# Remodelling a helical minibinder on an XkdN-like phage protein

The target is a phage XkdN-like protein, possibly one domain of it. The binder covers two neighbouring regions of its surface. One is mostly helical: a greasy patch formed by V50, F76, L147 and F152, with the positive charge of R54 and the negative charges of D140, D144 and E148 around it. The other is a stretch of strand, Q66 to I71, where polar and charged residues dominate and K61 lies close by.

Target sequence: MSEYSALDPVREQEILDGLFETVSNLPEETVFIGRLGLRVTLRGLTSSKVDAIRERCTVRKTTKGQVTEKIDSELFNAALIKEATSMLEVVKKANNGEDQSGKAQSVKLSGWDDSRLTSRLKLSGGEEAIRRLLLAGELDAVGDKVLEISGFGVDIEDVKN

The binder is a minibinder of 63 residues. Its first helix lies over the helical region. A loop, residues 40 to 43, and the start of the third helix meet the strand.

Starting binder sequence: VSLMDLEYLFRRMKRKALEGKMDEDAKRFVEDIDNSLDGKDYTKEQKKEIFKEVYERVKEYLK

The predicted pose of the binder on its target:
């Protein structure tokens, strides 16, 4: 019999079920872009997804056997935001989307590439829409939020030994 | 610590500098590094070392 176990298989299953429940429930956070009346719900991205996005947004150059790289920051932020957006709403103007009765009034879009959005802007896709709609500071701030809720820069608790 | 972790921390440092939440020497240092990253070509390894050095110098501002 194993010396450490809570060798009760039911307890082991409960612990593992807790882990897998946590893994399948990525963090979400909602931000509001007041200038546009946009409410954006963002979902954390896995490190592999962020890496793939970063790779797509990186330009590389080889000089004298050295490979240098430069990231297209605007494209990177737009791609992060597009991938992380789980809900996008336009809220009614008065009082941050609340009417006089206290009820929120909003229009839910299918995403940044919703045709009601892209046809009015004459755009072909959601990344283009994000780059056209957001000011540079908004793009940076929302991109930072995506990275934050994706767990980048979080200190892992120091496990002694 | 990945390059992306270090890049994100640098983005936070830049935000702190813009918000006036750094002393003047630290702010200037972060701004000089940002200008260098914009104006010069670096390898991935060079960027990682740059971001590590910046973090070590200004990490107190991330708390």
């Amino acid at each position: 019999m194993s010396e450490y176990s809570a060798l009760d298989p039911v307890r082991e299953q409960e612990i593992l079920d807790g882990l897998f429940e946590t893994v399948s429930n990525l963090p979400e956070e909602t931000v509001f872009i007041g200038r546009l009346g946009l409410r954006v719900t963002l979902r954390g991205l896995t490190s592999s997804k962020v890496d793939a996005i970063r790779e797509r947004c990186t330009v590389r150059k080889t000089t004298k056997g050295q490979v240098t790289e430069k990231i297209d920051s605007e494209l990177f932020n737009a791609a992060l935001i597009k991938e992380a957006t789980s809900m996008l709403e336009v809220v009614k103007k008065a009082n941050n989307g609340e009417d006089q009765s206290g009820k929120a009034q909003s229009v839910k879009l299918s995403g940044w590439d919703d045709s009601r959005l892209t046809s009015r802007l004459k755009l072909s896709g959601g990344e283009e829409a994000i780059r056209r709609l957001l000011l540079a500071g908004e793009l940076d701030a929302v991109g930072d939020k995506v990275l934050e809720i994706s767990g980048f820069g979080v200190d892992i608790e120091d496990v002694k030994n | 610590v990945s390059l992306m972790d270090l890049e994100y921390l640098f983005r936070r440092m830049k935000r702190k500098a813009l918000e006036g939440k750094m002393d003047e020497d630290a702010k200037r240092f972060v701004e000089d590094i940002d200008n260098s990253l914009d104006g010069k070509d670096y390898t991935k390894e060079q960027k990682k070392e740059i971001f590590k050095e910046v973090y070590e110098r200004v990490k107190e501002y991330l708390k």

Structures and outcomes alike are computed, not measured: each verdict on binding reflects how a structure prediction model judged the interface. Each trial applies its changes to the reference, the best design so far, which at first is the starting design.

Trial 1. The changes are L3K, Y8V and R15M, all on the binder's first helix. In the reference, L3 rests against the target's R54, Y8 lies against L147, E148, F152 and G153, and R15 touches A141 while forming a salt bridge with D144. The modelled interface deteriorates greatly, and the reference stays. The model finds no trustworthy placement for the three new side chains, so their contacts cannot be read. A plausible reason is that valine lacks the broad aromatic ring of Y8 and methionine lacks the charge that R15 offers D144, but the trial does not separate the three changes.

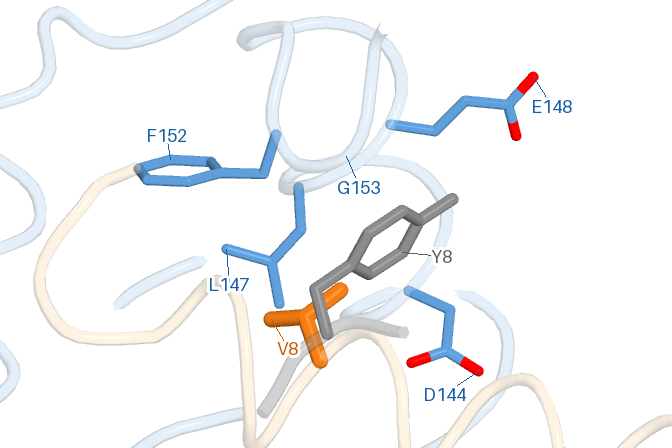
Y8V laid onto the reference pose, with the old side chain in gray, the new one in orange and target residues D144, L147, E148, F152 and G153 in blue. These views use one predicted model apiece and draw its polar contacts as dashes; a bond that most other predictions lack is treated as absent in the text.

Trial 2. The changes are F10Y on the first helix and K47V on the third. F10 has no lasting contact with the target. K47 lies along E69 and hydrogen-bonds to its backbone, with the like-charged R54 nearby. This pair is predicted to weaken binding severely, so neither change is kept. Y10 still makes no lasting contact with the target, and V47 makes none either. Elsewhere, L3 loses R54, R11 loses L147 and D41 loses its salt bridge with K70. The contacts do not show which change sets off these losses.

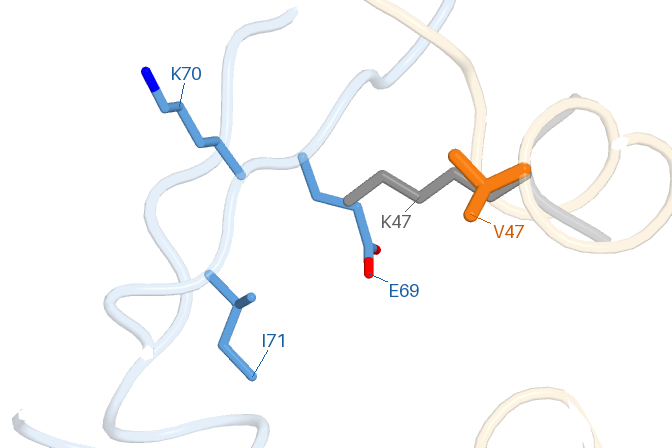
K47V beside target residues E69, K70 and I71.

Trial 3. The changes are L3I and E7R, both on the first helix and both at residues that meet R54: L3 rests against it, and E7 pairs with it in a salt bridge. The variant ranks far worse than the reference, which is retained. Neither new side chain has a dependable modelled position. The likelier culprit is E7R, since it sets a positive charge where a negative one had faced the positive R54, though L3I came with it.

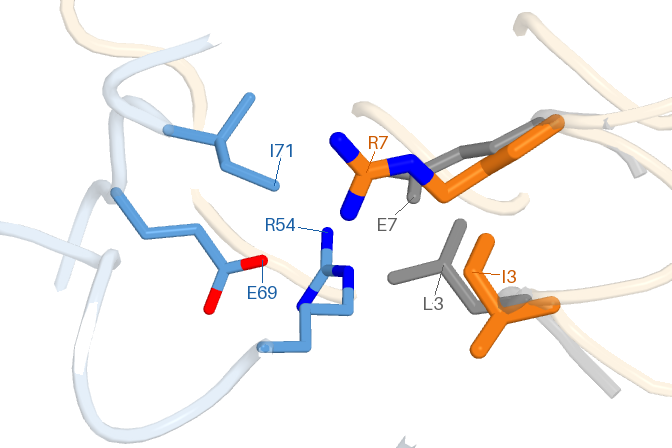
E7R and L3I laid onto the reference pose, near target residues R54, E69 and I71.

Trial 4. The changes are Y8K on the first helix and Y42W in the loop. Y8 covers L147, E148, F152 and G153, while Y42 meets E69 through a hydrogen bond between the two backbones. Together they are predicted to be highly damaging, and the reference is unchanged. The model gives no reliable position for K8 or W42. Lysine has no aromatic ring to lay over L147 and F152, which may explain part of the loss; the share due to Y42W is unknown.

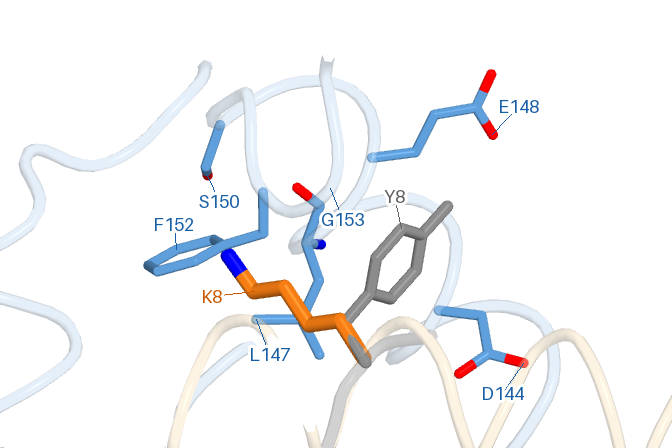
Y8K laid onto the reference pose, near target residues D144, L147, E148, S150, F152 and G153.

Trial 5. The changes are R15F on the first helix and K44L at the start of the third. R15 touches A141 and forms a salt bridge with D144; K44 has only slight contact with V67 and E69. The variant is predicted to bind far worse, and the reference carries on as before. Neither F15 nor L44 is placed with confidence. Phenylalanine is large but uncharged, so it cannot replace the salt bridge to D144, a probable cost that the trial does not isolate from K44L.

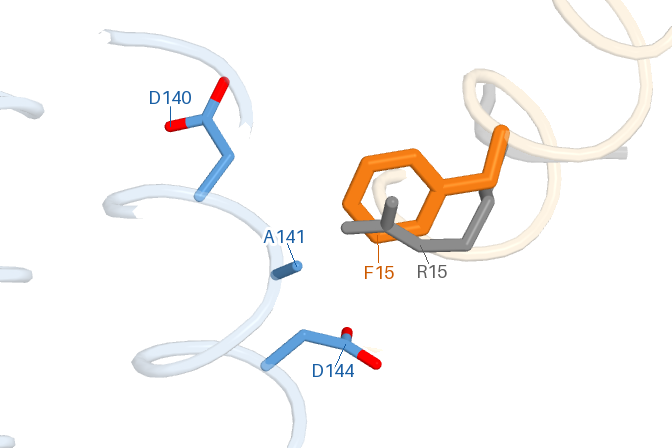
R15F beside target residues D140, A141 and D144.

Trial 6. The changes are D5M on the first helix, T43N in the loop and K44S on the third helix. The side chain of D5 hydrogen-bonds to the backbone of G153, T43 rests against Q66, and K44 lightly touches V67 and E69. Despite several new contacts, the modelled interface deteriorates greatly, and none of the three is adopted. M5 now lies against F152 and I156, V1 reaches V159, and R11 and R15 form salt bridges with D140. On the other side, N43 and S44 hold the strand only lightly, Y8 loses E148, L9 loses G153 and R11 no longer rests against D144. One possible reason is that methionine cannot replace the polar bond from D5, but the contacts do not settle the matter.

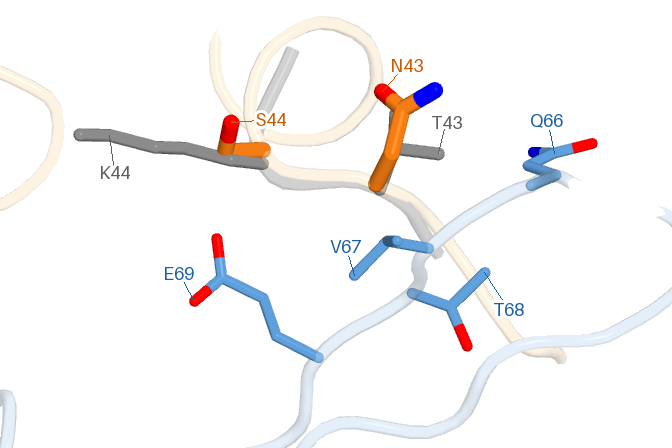
T43N and K44S beside target residues Q66, V67, T68 and E69.

Trial 7. The changes are D41E and Y42K, neighbours in the loop. D41 forms salt bridges with K61 and K70 and rests against T68; Y42 shares a backbone-to-backbone hydrogen bond with E69. The variant ranks far worse, leaving the reference in place. E41 keeps K61 and T68 but loses K70, and K42 keeps its backbone bond. Further off, L3 loses R54, D38 loses its backbone hydrogen bond to K70, and K47 no longer rests against E69. The longer acid may fit less well between the two lysines, but K42 could also contribute.

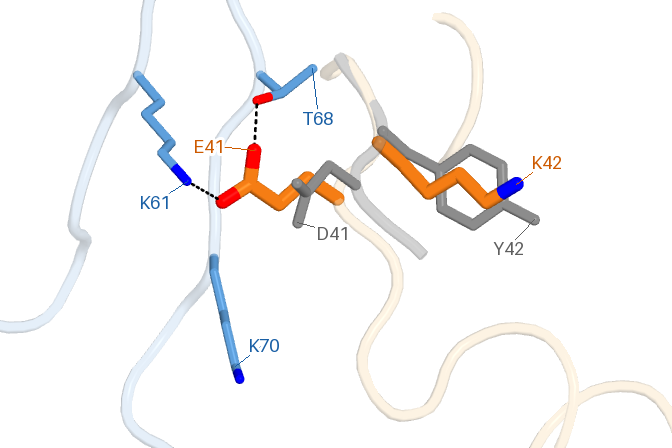
D41E and Y42K beside target residues K61, T68 and K70.

Trial 8. The changes are K40M in the loop and K47R on the third helix. K40 grazes K70. K47 lies along E69, hydrogen-bonds to its backbone and sits near the like-charged R54. The pair is predicted to be tolerated: it ranks about level with the reference, which is kept. M40 still grazes K70. R47 stays against E69 and trades the hydrogen bond for a salt bridge, while remaining close to R54. Arginine and lysine carry the same charge, which may be why so little shifts.

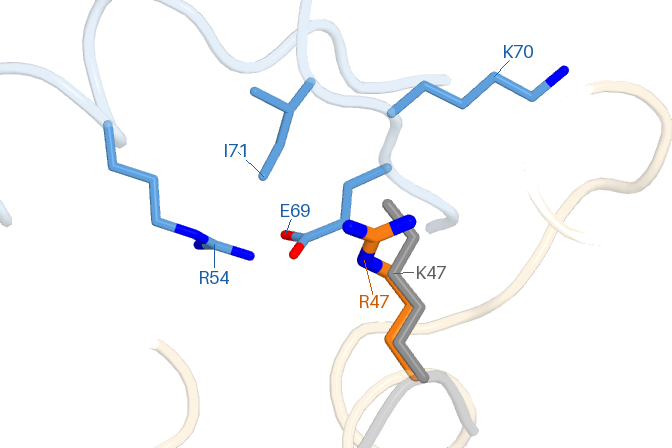
K47R beside target residues R54, E69, K70 and I71.

Trial 9. The changes are M4I on the first helix and L37R on the second. M4 sits in the greasy patch against V50, F76, L147 and F152; L37 makes only a faint contact with K70. Binding is predicted to weaken severely, and the reference does not move. Neither new side chain settles into a credible position. L37R brings a positive charge towards the positive K70, a likely penalty, while isoleucine is greasy like methionine but differently shaped. The trial cannot divide the blame.

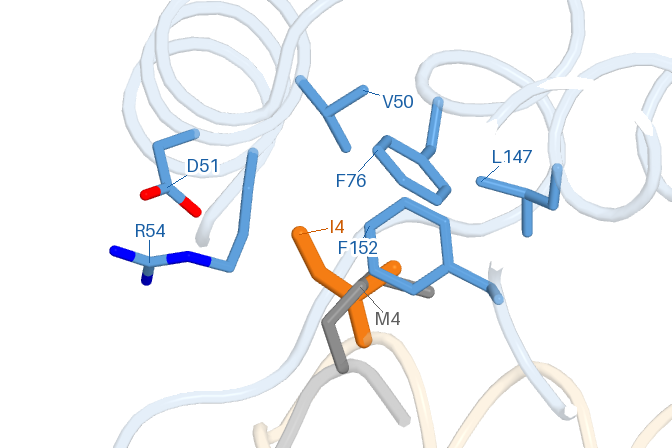
M4I beside target residues V50, D51, R54, F76, L147 and F152.

Trial 10. The changes are L3E and M4D on the first helix and K47V on the third. L3 rests against R54, M4 fills the patch of V50, F76, L147 and F152, and K47 lies along E69, bonded to its backbone. The modelled interface fares far worse, and all three changes are dropped. None of the new residues has a trustworthy placement. M4D is a natural suspect, because a charged acid is poorly suited to a greasy patch, although it was not tried alone.

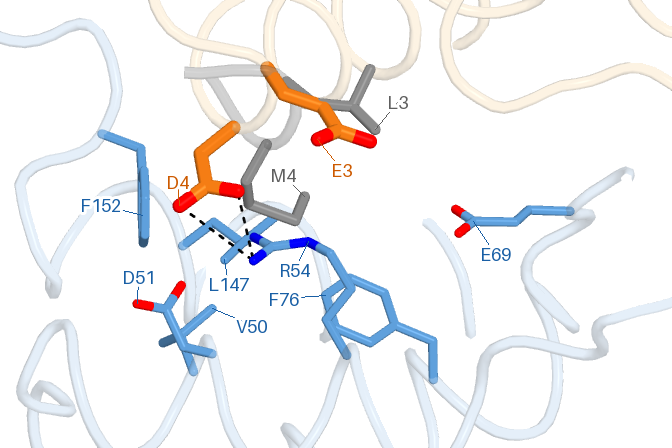
M4D and L3E beside target residues V50, D51, R54, E69, F76, L147 and F152.

Trial 11. The changes are R11E on the first helix and D41M in the loop. R11 hydrogen-bonds to N77 and to the backbone of D140, lies against D144 and L147, and forms a salt bridge with D144. D41 bridges K61 and K70 and touches T68. This combination is predicted to be severely damaging, so the reference stands. No reliable pose emerges for either residue. Both changes remove a charge that the target matches with its opposite, and R11E goes further by facing D144 with a like charge; that probably explains the drop.

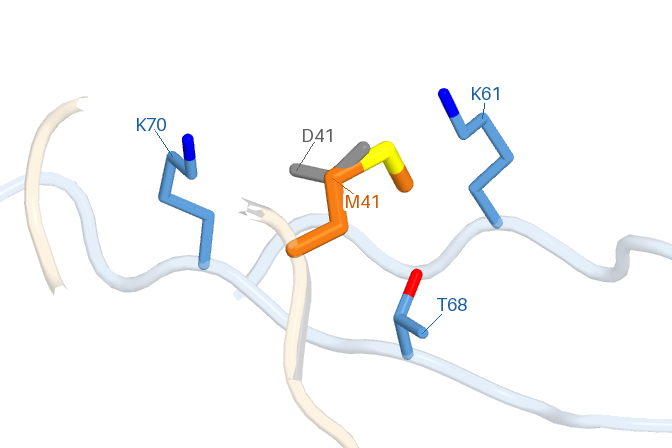
D41M laid onto the reference pose, near target residues K61, T68 and K70.

Trial 12. The changes are L3D on the first helix and D41Q in the loop. L3 rests against R54, and D41 holds K61 and K70 by salt bridges while touching T68. The variant is predicted to bind worse, a plain loss rather than a drastic one, and the reference is not replaced. D3 has no lasting contact with the target. Q41 hydrogen-bonds to T68 but, being uncharged, forms no salt bridge with either lysine, a likely part of the cost. K47 also loses both its contacts with E69.

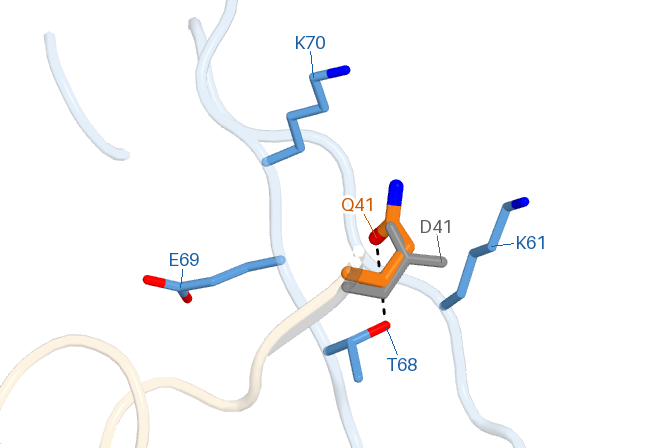
D41Q beside target residues K61, T68, E69 and K70.

Trial 13. The changes are K47V and K52M, both on the third helix. K47 lies along E69 and bonds to its backbone, close to the like-charged R54; K52 has no lasting contact with the target. The modelled interface improves plainly, and both changes are carried forward in a new reference. Yet neither V47 nor M52 makes a lasting contact with the target. Removing a positive charge from the neighbourhood of R54 may help, but K52M came at the same time, and the contacts alone do not explain the gain.

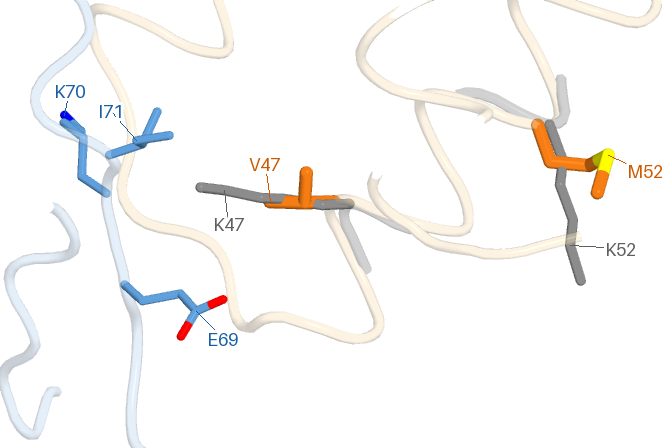
K47V and K52M beside target residues E69, K70 and I71.

Trial 14. The changes are L3E on the first helix and Y42N in the loop. L3 rests against R54, and Y42 shares its backbone-to-backbone hydrogen bond with E69. The variant ranks far worse, and the reference keeps its place. E3 only grazes R54. N42 retains the backbone bond, but nearby D41 loses its salt bridge with K70. That lost charge pairing may matter, though it does not reveal which change is to blame.

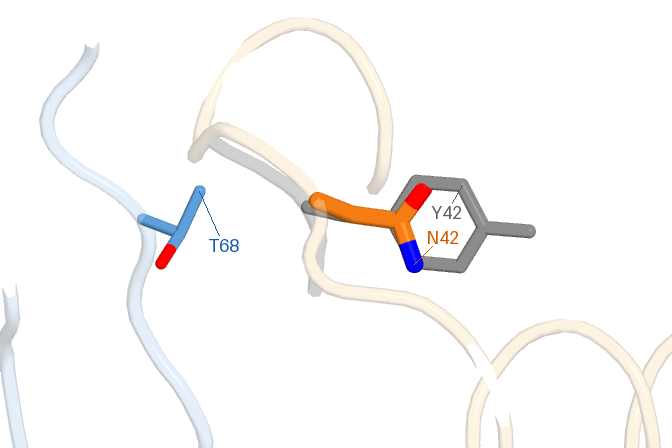
Y42N beside target residue T68.

Trial 15. The changes are M4R and D5Q on the first helix and V58N on the third. M4 lies against V50, R54, F76, L147 and F152; the side chain of D5 hydrogen-bonds to the backbone of G153; V58 has no lasting contact with the target. Together they are predicted to weaken binding drastically, and none is retained. The new side chains have no dependable positions. M4R probably hurts, since it brings a positive charge to a greasy patch beside the positive R54, but the three changes are not separated.

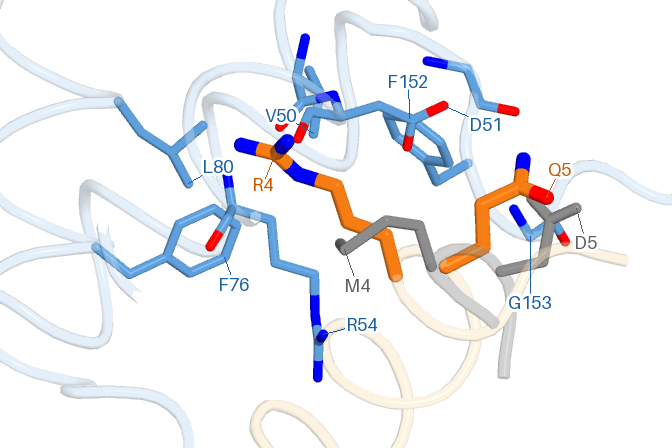
M4R and D5Q laid onto the reference pose, near target residues V50, D51, R54, F76, L80, G151, F152 and G153.

Trial 16. The changes are M4E and R11E on the first helix and Y42F in the loop. M4 occupies the greasy patch and touches R54. R11 bonds to N77 and the D140 backbone, lies against D144 and L147, and forms a salt bridge with D144. Y42 pairs with E69 backbone to backbone. The modelled interface deteriorates greatly, so the reference remains. Again the new residues cannot be placed with confidence. Two added acids, one in a greasy patch and one facing D144, offer a likely reason; the effect of Y42F is hidden behind them.

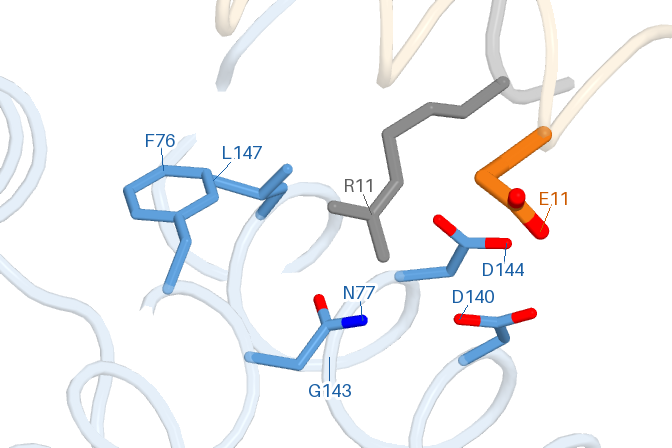
R11E laid onto the reference pose, near target residues F76, N77, D140, G143, D144 and L147.

Trial 17. The changes are V1S at the binder's start, D5E on the first helix and G39E at the end of the second. V1 and G39 have no lasting contact with the target, while the side chain of D5 hydrogen-bonds to the G153 backbone. The trio is predicted to strengthen binding plainly, and all three changes join the reference. S1 gains two hydrogen bonds to D51, one from its backbone and one from its side chain. E5 keeps the bond to G153 and also lies against F152, and E39 grazes K70. L9 loses its contact with G153. The added polar contacts are a reasonable explanation, but no single change can claim the gain.

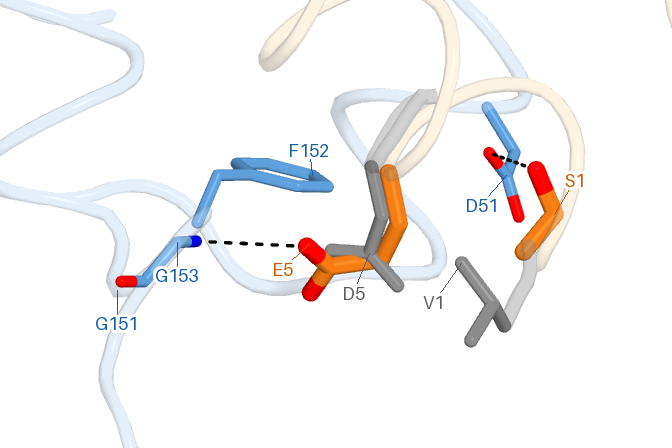
D5E and V1S beside target residues D51, G151, F152 and G153.

Trial 18. The changes are V47I and V54A, both on the third helix. Neither V47 nor V54 has a lasting contact with the target. The variant ranks better by a plain margin, and both changes enter the reference. I47 now rests against E69, while A54 still does not touch the target. Isoleucine is larger than valine, which may let it reach E69; how much V54A adds is not known.

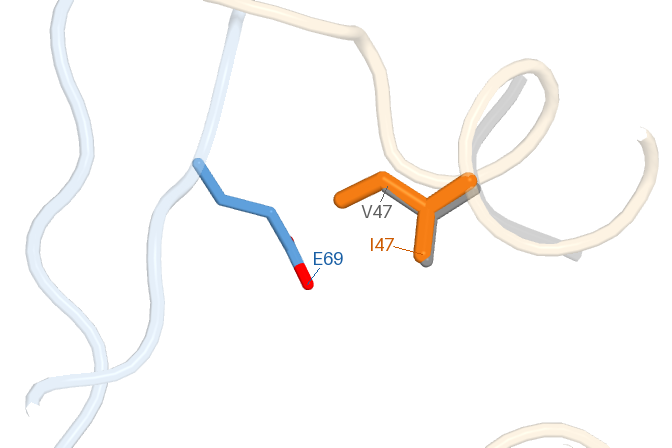
V47I beside target residue E69.

Trial 19. The changes are L3F on the first helix and L37Y on the second. L3 rests against R54, and L37 grazes K70. The pair is predicted to bind worse, again a plain loss, and the reference is left as it was. F3 still rests against R54, E7 also comes to lie against R54, and Y37 grazes both K70 and I71. S1, however, loses its backbone hydrogen bond to D51. That loss may outweigh the added aromatic contact, but the two changes are not told apart.

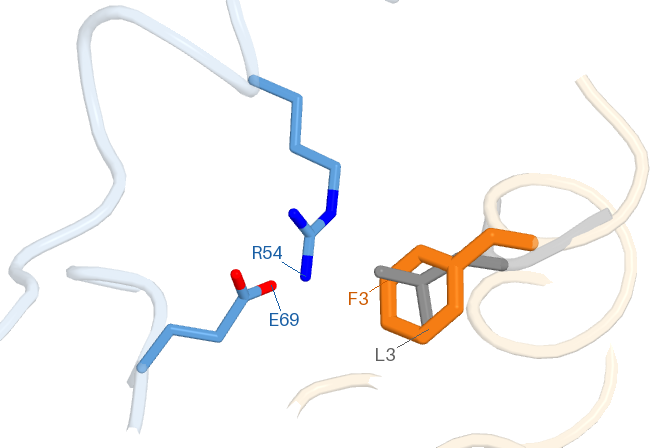
L3F beside target residues R54 and E69.

The best design overall is therefore the reference set in trial 18. It differs from the starting design by V1S, D5E, G39E, K47I, K52M and V54A, and it is predicted to bind far better, with a confident modelled interface.

Final binder sequence: SSLMELEYLFRRMKRKALEGKMDEDAKRFVEDIDNSLDEKDYTKEQIKEIFMEAYERVKEYLK

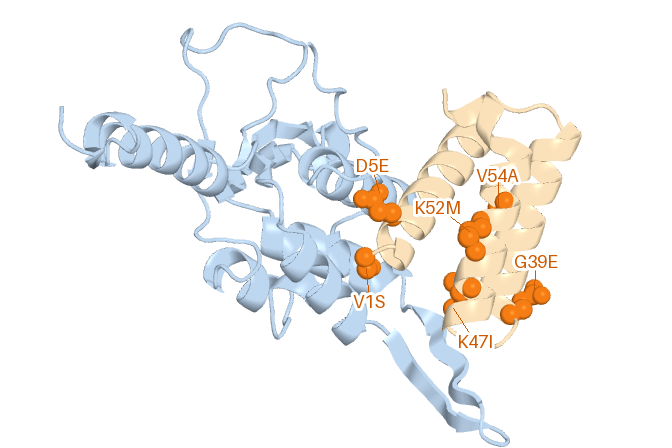
The whole final complex, with the target in pale blue, the binder in pale orange and the side chains that differ from the start as orange spheres.

What does this target want from a binder? On the helical region, the predictions favor a greasy, flexible residue at 4, where M4 meets V50, F76, L147 and F152; isoleucine, two acids and arginine there all appear in losing combinations. They favor an aromatic residue at 8, against L147 and F152, and leucine at 3, beside R54, where no substitute tried appears in a winning design. Around this patch, charge should be matched: an acid at 7 for R54, and arginine at 11 and 15 for D144. At 5, an acid that reaches the G153 backbone is favored, with glutamate also touching F152, and a serine at 1 can bond to D51.

On the strand, the predictions favor aspartate at 41, which pairs with both K61 and K70; glutamate, glutamine and methionine all come with losses. Y42 is best left alone, although its contact with E69 runs through the backbone and its side chain's role is unclear. Position 47 is more forgiving: arginine does about as well as lysine, and the best design carries isoleucine, yet valine appears in both losing and winning combinations, so its company matters.

The things to avoid are charges in the greasy patch, like charges facing R54 or D144, and uncharged replacements where a salt bridge holds. Because every trial combined changes, these are leanings of the model rather than isolated effects, and whether any of these designs binds in reality remains unknown.